Researcher: An isoleucine near the end of a helix on the target, a Lactobacillus bacteriocin immunity protein, touches several side chains of our nanobody.

The target sequence is: METSSSEKLRQDIFNYLLRNENRDFEKDYQAIINTILIAVNAEDLYSMTNREVHYARLVFNKIMETRALVDGGKDE

The starting nanobody is: QVQLVESGGGLVQPGGSLRLSCAASGFTFSNDAWGWFRQDPGKEREFVAALTWNGKFIAYADSVKGRFTISRDNAKNTLYLQMNNPKPEDTAVYYCARQELRRSGSYERVRLYWGQGTQVTVSS

This is the structural model for those sequences.
Amino acid sequence: METSSSEKLRQDIFNYLLRNENRDFEKDYQAIINTILIAVNAEDLYSMTNREVHYARLVFNKIMETRALVDGGKDE
Amino acid sequence: QVQLVESGGGLVQPGGSLRLSCAASGFTFSNDAWGWFRQDPGKEREFVAALTWNGKFIAYADSVKGRFTISRDNAKNTLYLQMNNPKPEDTAVYYCARQELRRSGSYERVRLYWGQGTQVTVSS
Repeated sequence: METSSSEKLRQDIFNYLLRNENRDFEKDYQAIINTILIAVNAEDLYSMTNREVHYARLVFNKIMETRALVDGGKDE
Repeated sequence: QVQLVESGGGLVQPGGSLRLSCAASGFTFSNDAWGWFRQDPGKEREFVAALTWNGKFIAYADSVKGRFTISRDNAKNTLYLQMNNPKPEDTAVYYCARQELRRSGSYERVRLYWGQGTQVTVSS
């Protein structure tokens, strides 16, 4: 059974995309999950302990920081 | 079947630069991610950087942020790590890692594949 902290992280990723990137939502959601999984060296979010999910959240924060720099530099 | 081959390691002076490559074969294009890790003997393997296949989402370890750049050439199916301003603490065996996505219903599982590693030594 997935932990509540893991479900919360997935919800926060979902909400991040709703606020920022809607056109390729399903691909972007999966891409963020996959980037987190490789960074924490995990096969899925569902088997992680709360401490592992905490590290995954830190990785998600790094992804958001990097994306914010790219988005802030775009001229459309 | 699937294969990852790292190259480009070697000796580099502090303040110089080095570019690592990881050629992949046997993987399908998908929403999988690639990454670099590193490890010294007797220490835990440390995450360095990762990105998605389209380069849209990227994560860096704090220790390399601003100095290393991860990138991908989809035409060559190759992952790169540009190491600028390397420091003695960057000395390690660098491993390329790539996932293969296995989907079943609403649950995502990935299988991770690893290269054999390439040694980077930053002179002190």

How does it sit there?

Modeller: That is the target's I38, which meets the binder's A33, F37, A97, Q99 and L112. CDR2 lies against the target's helices, while CDR3 reaches an acidic loop holding the target's E43 and D44. Numbering runs sequentially along each chain, without an antibody scheme. All structures and binding effects here are computed, and none is measured.

Researcher: Every swap is in the binder, and each mutant is compared with the running best. What does W34M do?

Modeller: It comes out far behind in the prediction, with no reliable pose. This CDR1 tryptophan only grazes the target's I38. The position usually faces the nanobody's core, so methionine may leave the loop poorly supported.

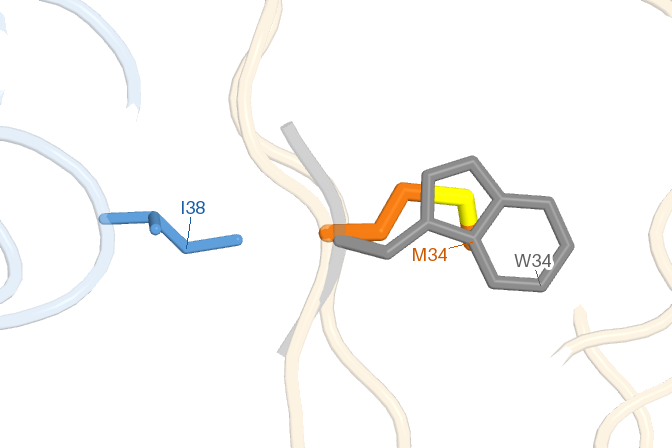
W34M overlaid on the earlier pose near target I38, with the old side chain gray, the new one orange and target residues blue. Each close-up shows one of several predicted models, with close polar atoms joined by dashes; the text counts only contacts that most of the models share.

Researcher: And F57Y, in CDR2?

Modeller: It ranks about level, so phenylalanine stays. Both rings lie against the target's D28, A31, I32, I63 and R67. Tyrosine adds a hydrogen bond to that D28, perhaps offset by the cost of taking its hydroxyl out of water.

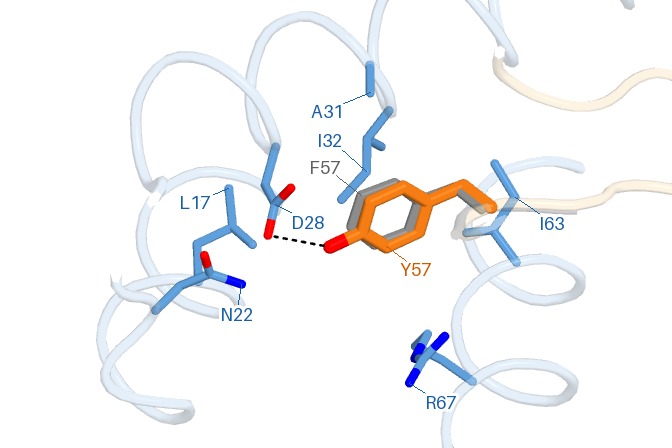
F57Y among target D28, A31, I32, I63 and R67.

Researcher: What about Q99S with R103T, both in CDR3?

Modeller: The modelled interface holds steady, and neither swap is kept. Glutamine hydrogen-bonds to the backbone of the target's N34 and rests on N34 and I38, which the shorter serine hardly reaches. Position 103 has no lasting contact either way. Gains elsewhere, such as binder N31 bonding to target Q30, may balance the losses.

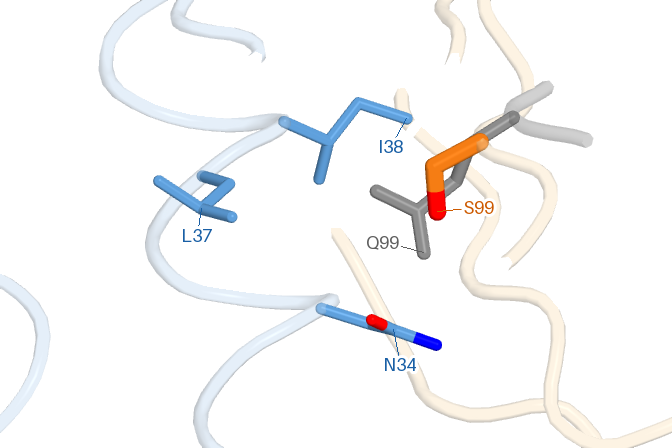
Q99S beside target N34, L37 and I38.

Researcher: How does L51F fare?

Modeller: It ranks far worse, and its placement becomes uncertain. The leucine only brushes the target's T35, so lost contacts explain little. A bulky ring might distort the base of CDR2.

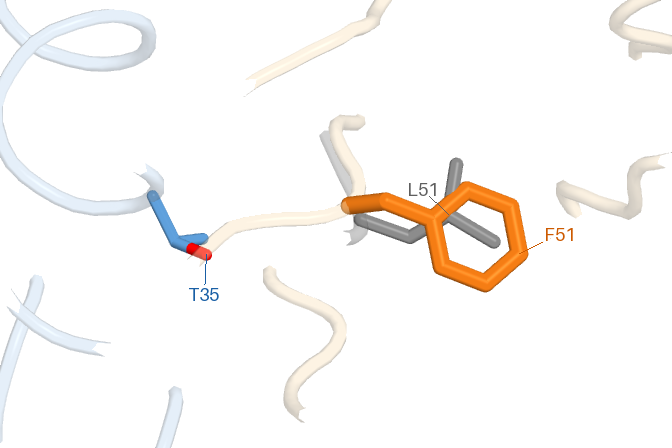
L51F overlaid on the earlier pose near target T35.

Researcher: What happens with I58L?

Modeller: The modelled interface deteriorates, leaving no dependable pose. This CDR2 isoleucine hydrogen-bonds through its backbone to the target's T66. Leucine has the same backbone atoms, so isoleucine's branching close to the main chain may help hold them in position.

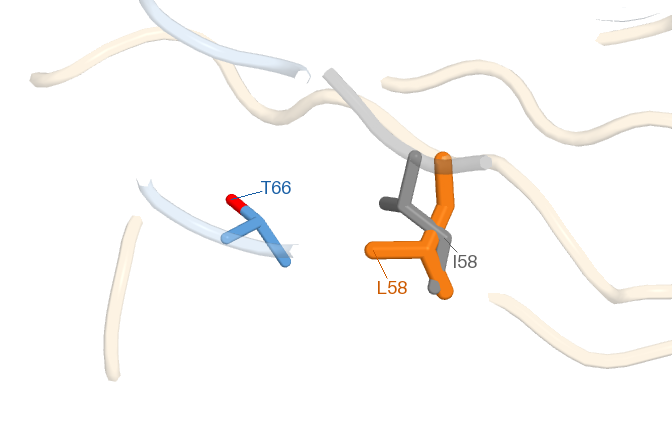
I58L beside target T66.

Researcher: And G35E together with I58L?

Modeller: The pair is predicted to diminish binding sharply, and no pose is convincing. The CDR1 glycine lies just within reach of the target's I38. I58L alone costs less, which suggests that glutamate adds harm by pushing bulk and charge toward a hydrophobic spot.

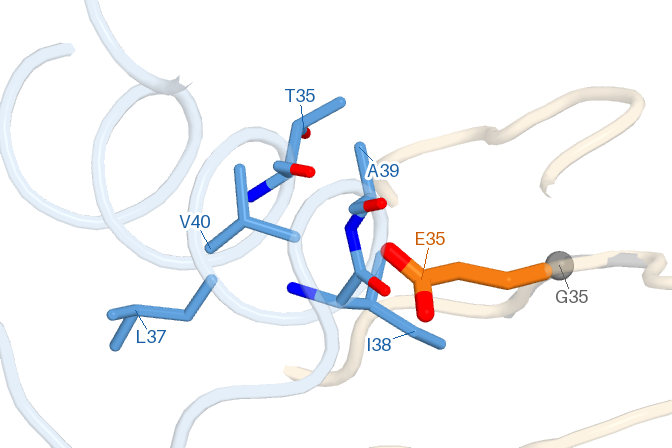
G35E overlaid on the earlier pose near target T35, I38 and A39.

Researcher: What does G35L do?

Modeller: This mutant falls far behind in the prediction, without a settled pose. Leucine is uncharged and would suit the target's I38 chemically, so lack of room is the likelier explanation for both replacements of the glycine.

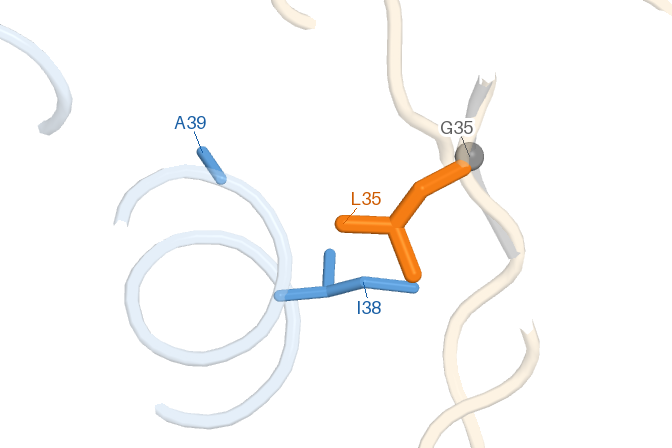
G35L overlaid on the earlier pose near target I38 and A39.

Researcher: How about F57Y with R109S?

Modeller: Together they rank much worse, with no trustworthy placement. F57Y is neutral alone, so suspicion falls on CDR3, where R109 forms salt bridges with the target's E43 and D44. Serine has neither the charge nor the reach for that.

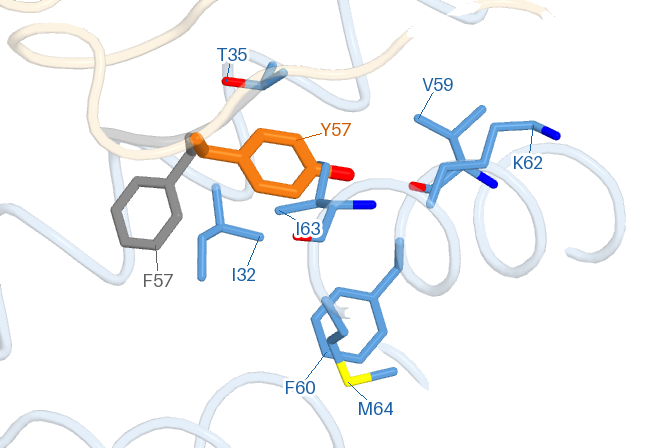
F57Y overlaid on the earlier pose near target I32, T35, V59 and I63.

Researcher: And F57H plus L112F?

Modeller: The modelled interface deteriorates badly, and the pose is unresolved. Histidine puts a more polar ring beside the target's I32 and I63. Phenylalanine adds bulk in CDR3, where leucine meets the target's I38 and N41. Either could be responsible.

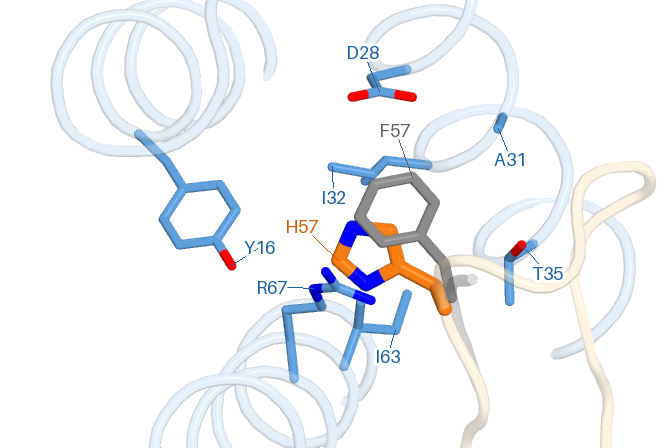
F57H overlaid on the earlier pose near target D28, A31, I32, I63 and R67.

Researcher: What does the prediction make of F57S?

Modeller: It comes out well behind, by a large margin and with no credible pose. Serine cannot cover the patch that the ring fills around the target's A31, I32 and I63. Since tyrosine is tolerated, a large aromatic surface seems to be what counts.

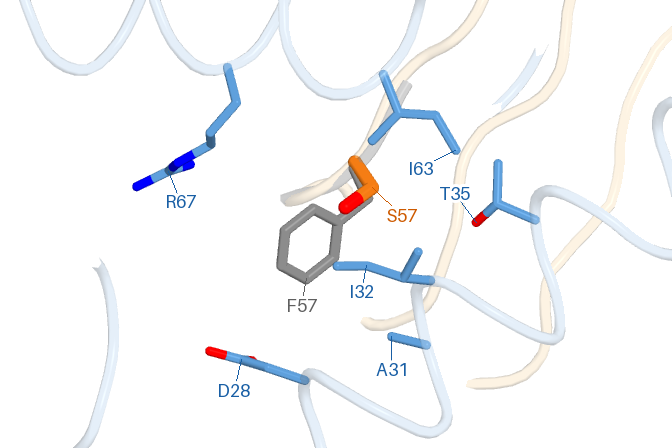
F57S overlaid on the earlier pose near target D28, A31, I32, I63 and R67.

Researcher: What about E108A with R109S?

Modeller: They are predicted to diminish binding greatly, and the nanobody finds no clear position. E108 normally rests on the target's Q30, while R109 pairs with the acidic loop. Both mutants containing R109S fare badly, which implicates the lost charge, although that swap never appears alone.

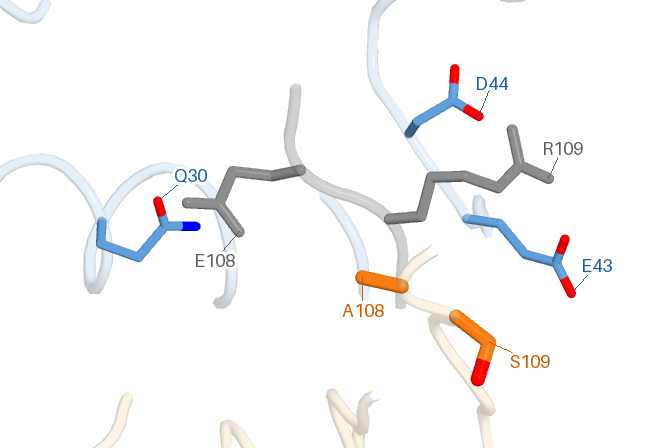
E108A and R109S overlaid on the earlier pose near target Q30, E43 and D44.

Researcher: How do T52S and L112I do together?

Modeller: They rank far worse, with the pose left in doubt. In CDR2, serine removes a methyl group from the threonine that touches the target's A31. Isoleucine reshapes the side chain beside the target's I38 and N41. This mutant cannot separate the two effects.

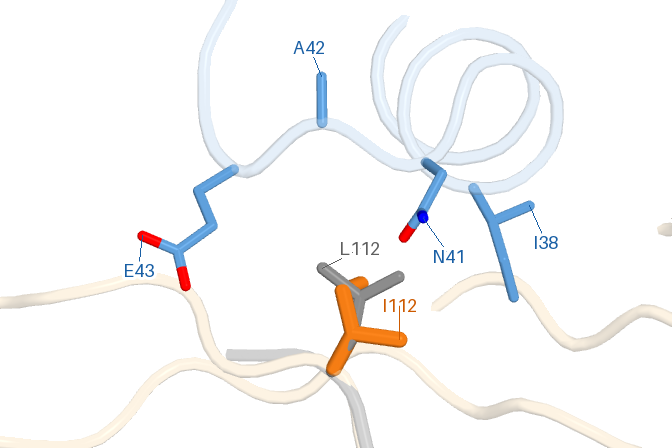
L112I overlaid on the earlier pose near target I38, N41, A42 and E43.

Researcher: And T52L?

Modeller: The modelled interface deteriorates severely, and no firm pose emerges. Threonine fits against the target's small A31. Leucine is larger and wholly nonpolar, so it may crowd the helix or fail to supply a polar group that the loop needs.

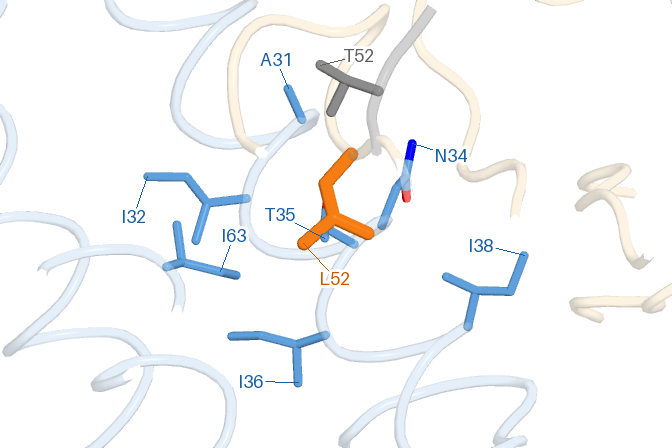
T52L overlaid on the earlier pose near target A31, N34 and T35.

Researcher: What comes of L101N, in CDR3?

Modeller: It is roughly even in the prediction and is not kept. Leucine skims the target's Q30 and N34, while asparagine makes no persistent contact. A few other contacts shift, but this position seems to contribute little.

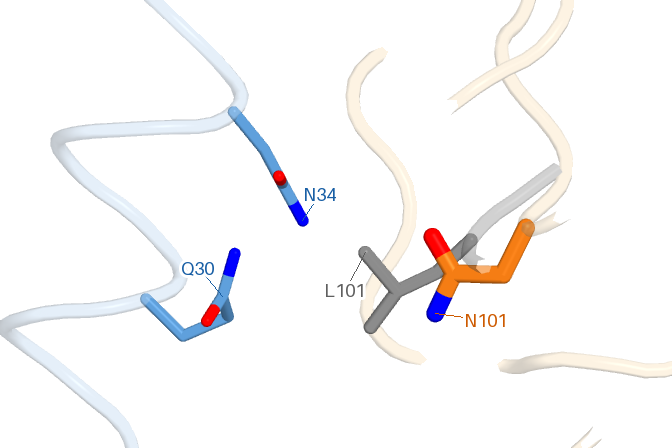
L101N near target Q30 and N34.

Researcher: What about L112I by itself?

Modeller: It ranks better and becomes the running best. Leucine lies against the target's I38 and N41, whereas isoleucine meets N41 and A42. Its different branching may fit the end of the helix more closely, enough to outweigh binder Y107 leaving target Y46. This also points to T52S as the likely problem in the earlier pair.

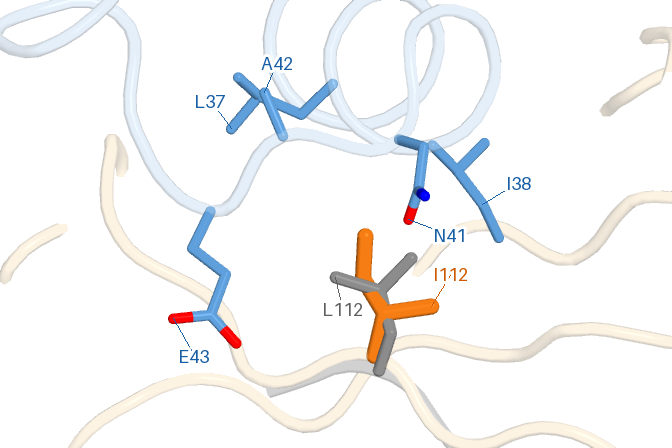
L112I beside target I38, N41 and A42.

Researcher: On that background, what do T52D and W53Q do?

Modeller: They are predicted to boost binding strongly, and both join the running best. Aspartate keeps threonine's contact with the target's A31 and gains a hydrogen bond from its own backbone to the target's T35. Neither tryptophan nor glutamine at 53 holds a target contact. CDR2 may settle into a better shape, but the credit belongs to the pair.

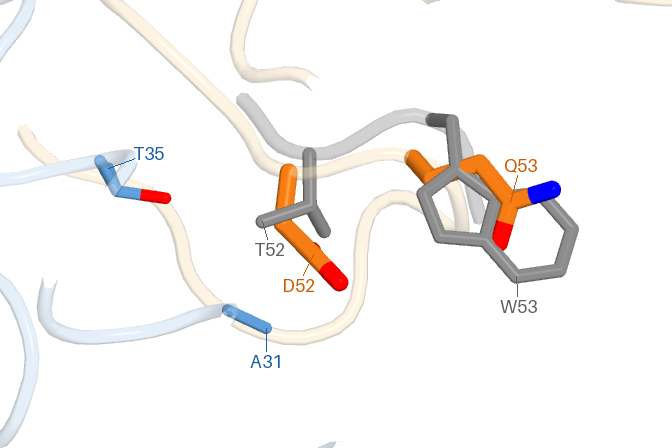
T52D and W53Q near target A31 and T35.

Researcher: How does F57S with I58T compare?

Modeller: It comes out far behind in the prediction, lacking a reliable pose. The ring against the target's I32 and I63 is gone, and polar threonine replaces an isoleucine that now rests on the target's T66 as well as bonding to it. The earlier F57S result suggests that losing the ring could be enough.

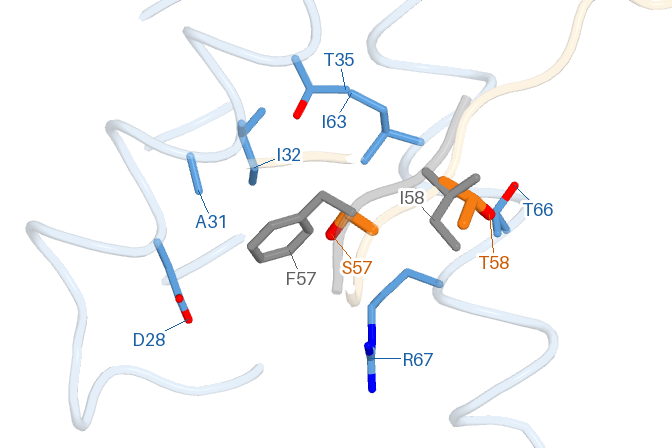
F57S and I58T overlaid on the earlier pose near target I32, I63, T66 and R67.

Researcher: And A50I with Y107I?

Modeller: This mutant ranks worse. Alanine in CDR2 scarcely reaches the target's T35 and I38, while isoleucine presses against both and also A39. Position 107 has no stable contact before or after, and binder F47 gains contact with target V59 and K62. The contacts do not explain the drop, and more packing is evidently no guarantee of a better rank.

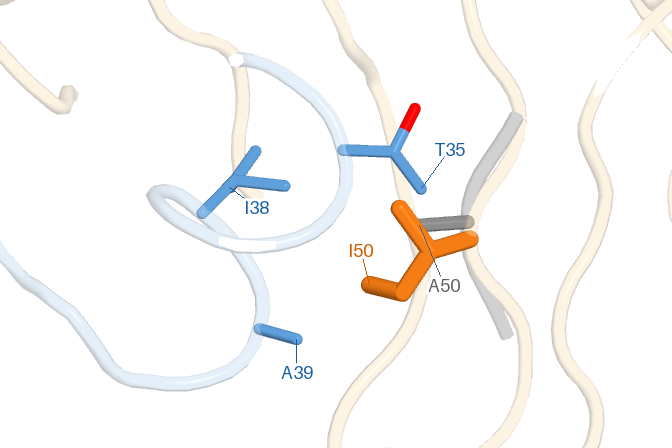
A50I against target T35, I38 and A39.

Researcher: What about A33M with L51T?

Modeller: The modelled interface deteriorates greatly, with no well-defined pose. The CDR1 alanine sits against the target's N34 and I38, where methionine may not fit. Position 51 hardly meets the target's T35, but threonine could weaken the support under CDR2. Their effects cannot be separated.

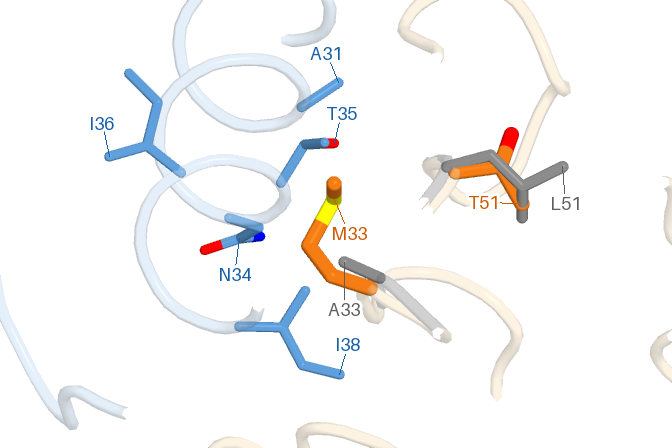
A33M and L51T overlaid on the earlier pose near target N34, T35 and I38.

Researcher: Which design is the best overall?

Modeller: The one carrying T52D, W53Q and L112I. It ranks far better than the start, and its interface is predicted with confidence.

Its sequence is: QVQLVESGGGLVQPGGSLRLSCAASGFTFSNDAWGWFRQDPGKEREFVAALDQNGKFIAYADSVKGRFTISRDNAKNTLYLQMNNPKPEDTAVYYCARQELRRSGSYERVRIYWGQGTQVTVSS

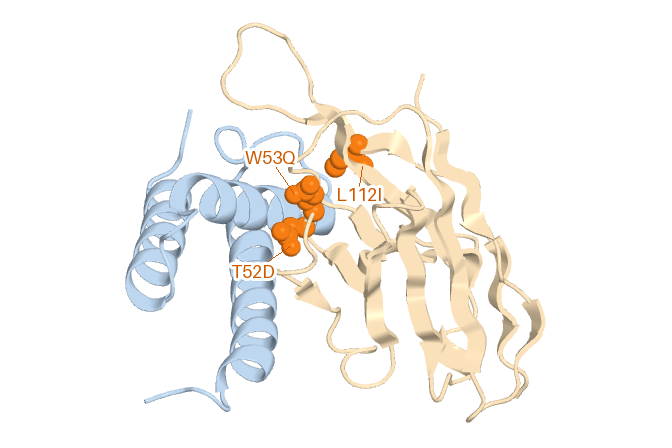
The final complex, with the target pale blue, the binder pale orange and side chains that differ from the start as orange spheres.

Researcher: So what does this target want from a binder?

Modeller: The predictions favor a close fit around the target's I38, supplied by binder A33, A97, Q99 and I112, which touches both I38 and N41 in the final model. Nearby, they favor glycine at binder position 35. The target's A31, I32 and I63 suit phenylalanine or tyrosine at binder 57. Beside that ring, the preferred CDR2 has isoleucine at 58 and aspartate at 52, paired with glutamine at 53. The backbones of 58 and 52 bond to target T66 and T35.

Complementary charges surround this center. Binder R102 and R109 pair with target E43 and D44, and binder K56, D62 and K65 pair with target D28, K62 and E65, respectively. Of these binder positions, only 109 is varied.

The predictions argue against removing the ring at binder 57 or, less certainly, the charge at 109. They also disfavor bulk at 35, leucine at 52 or 58, and replacing the binder's W34 or L51, which hardly touch the target but probably hold the loops in shape.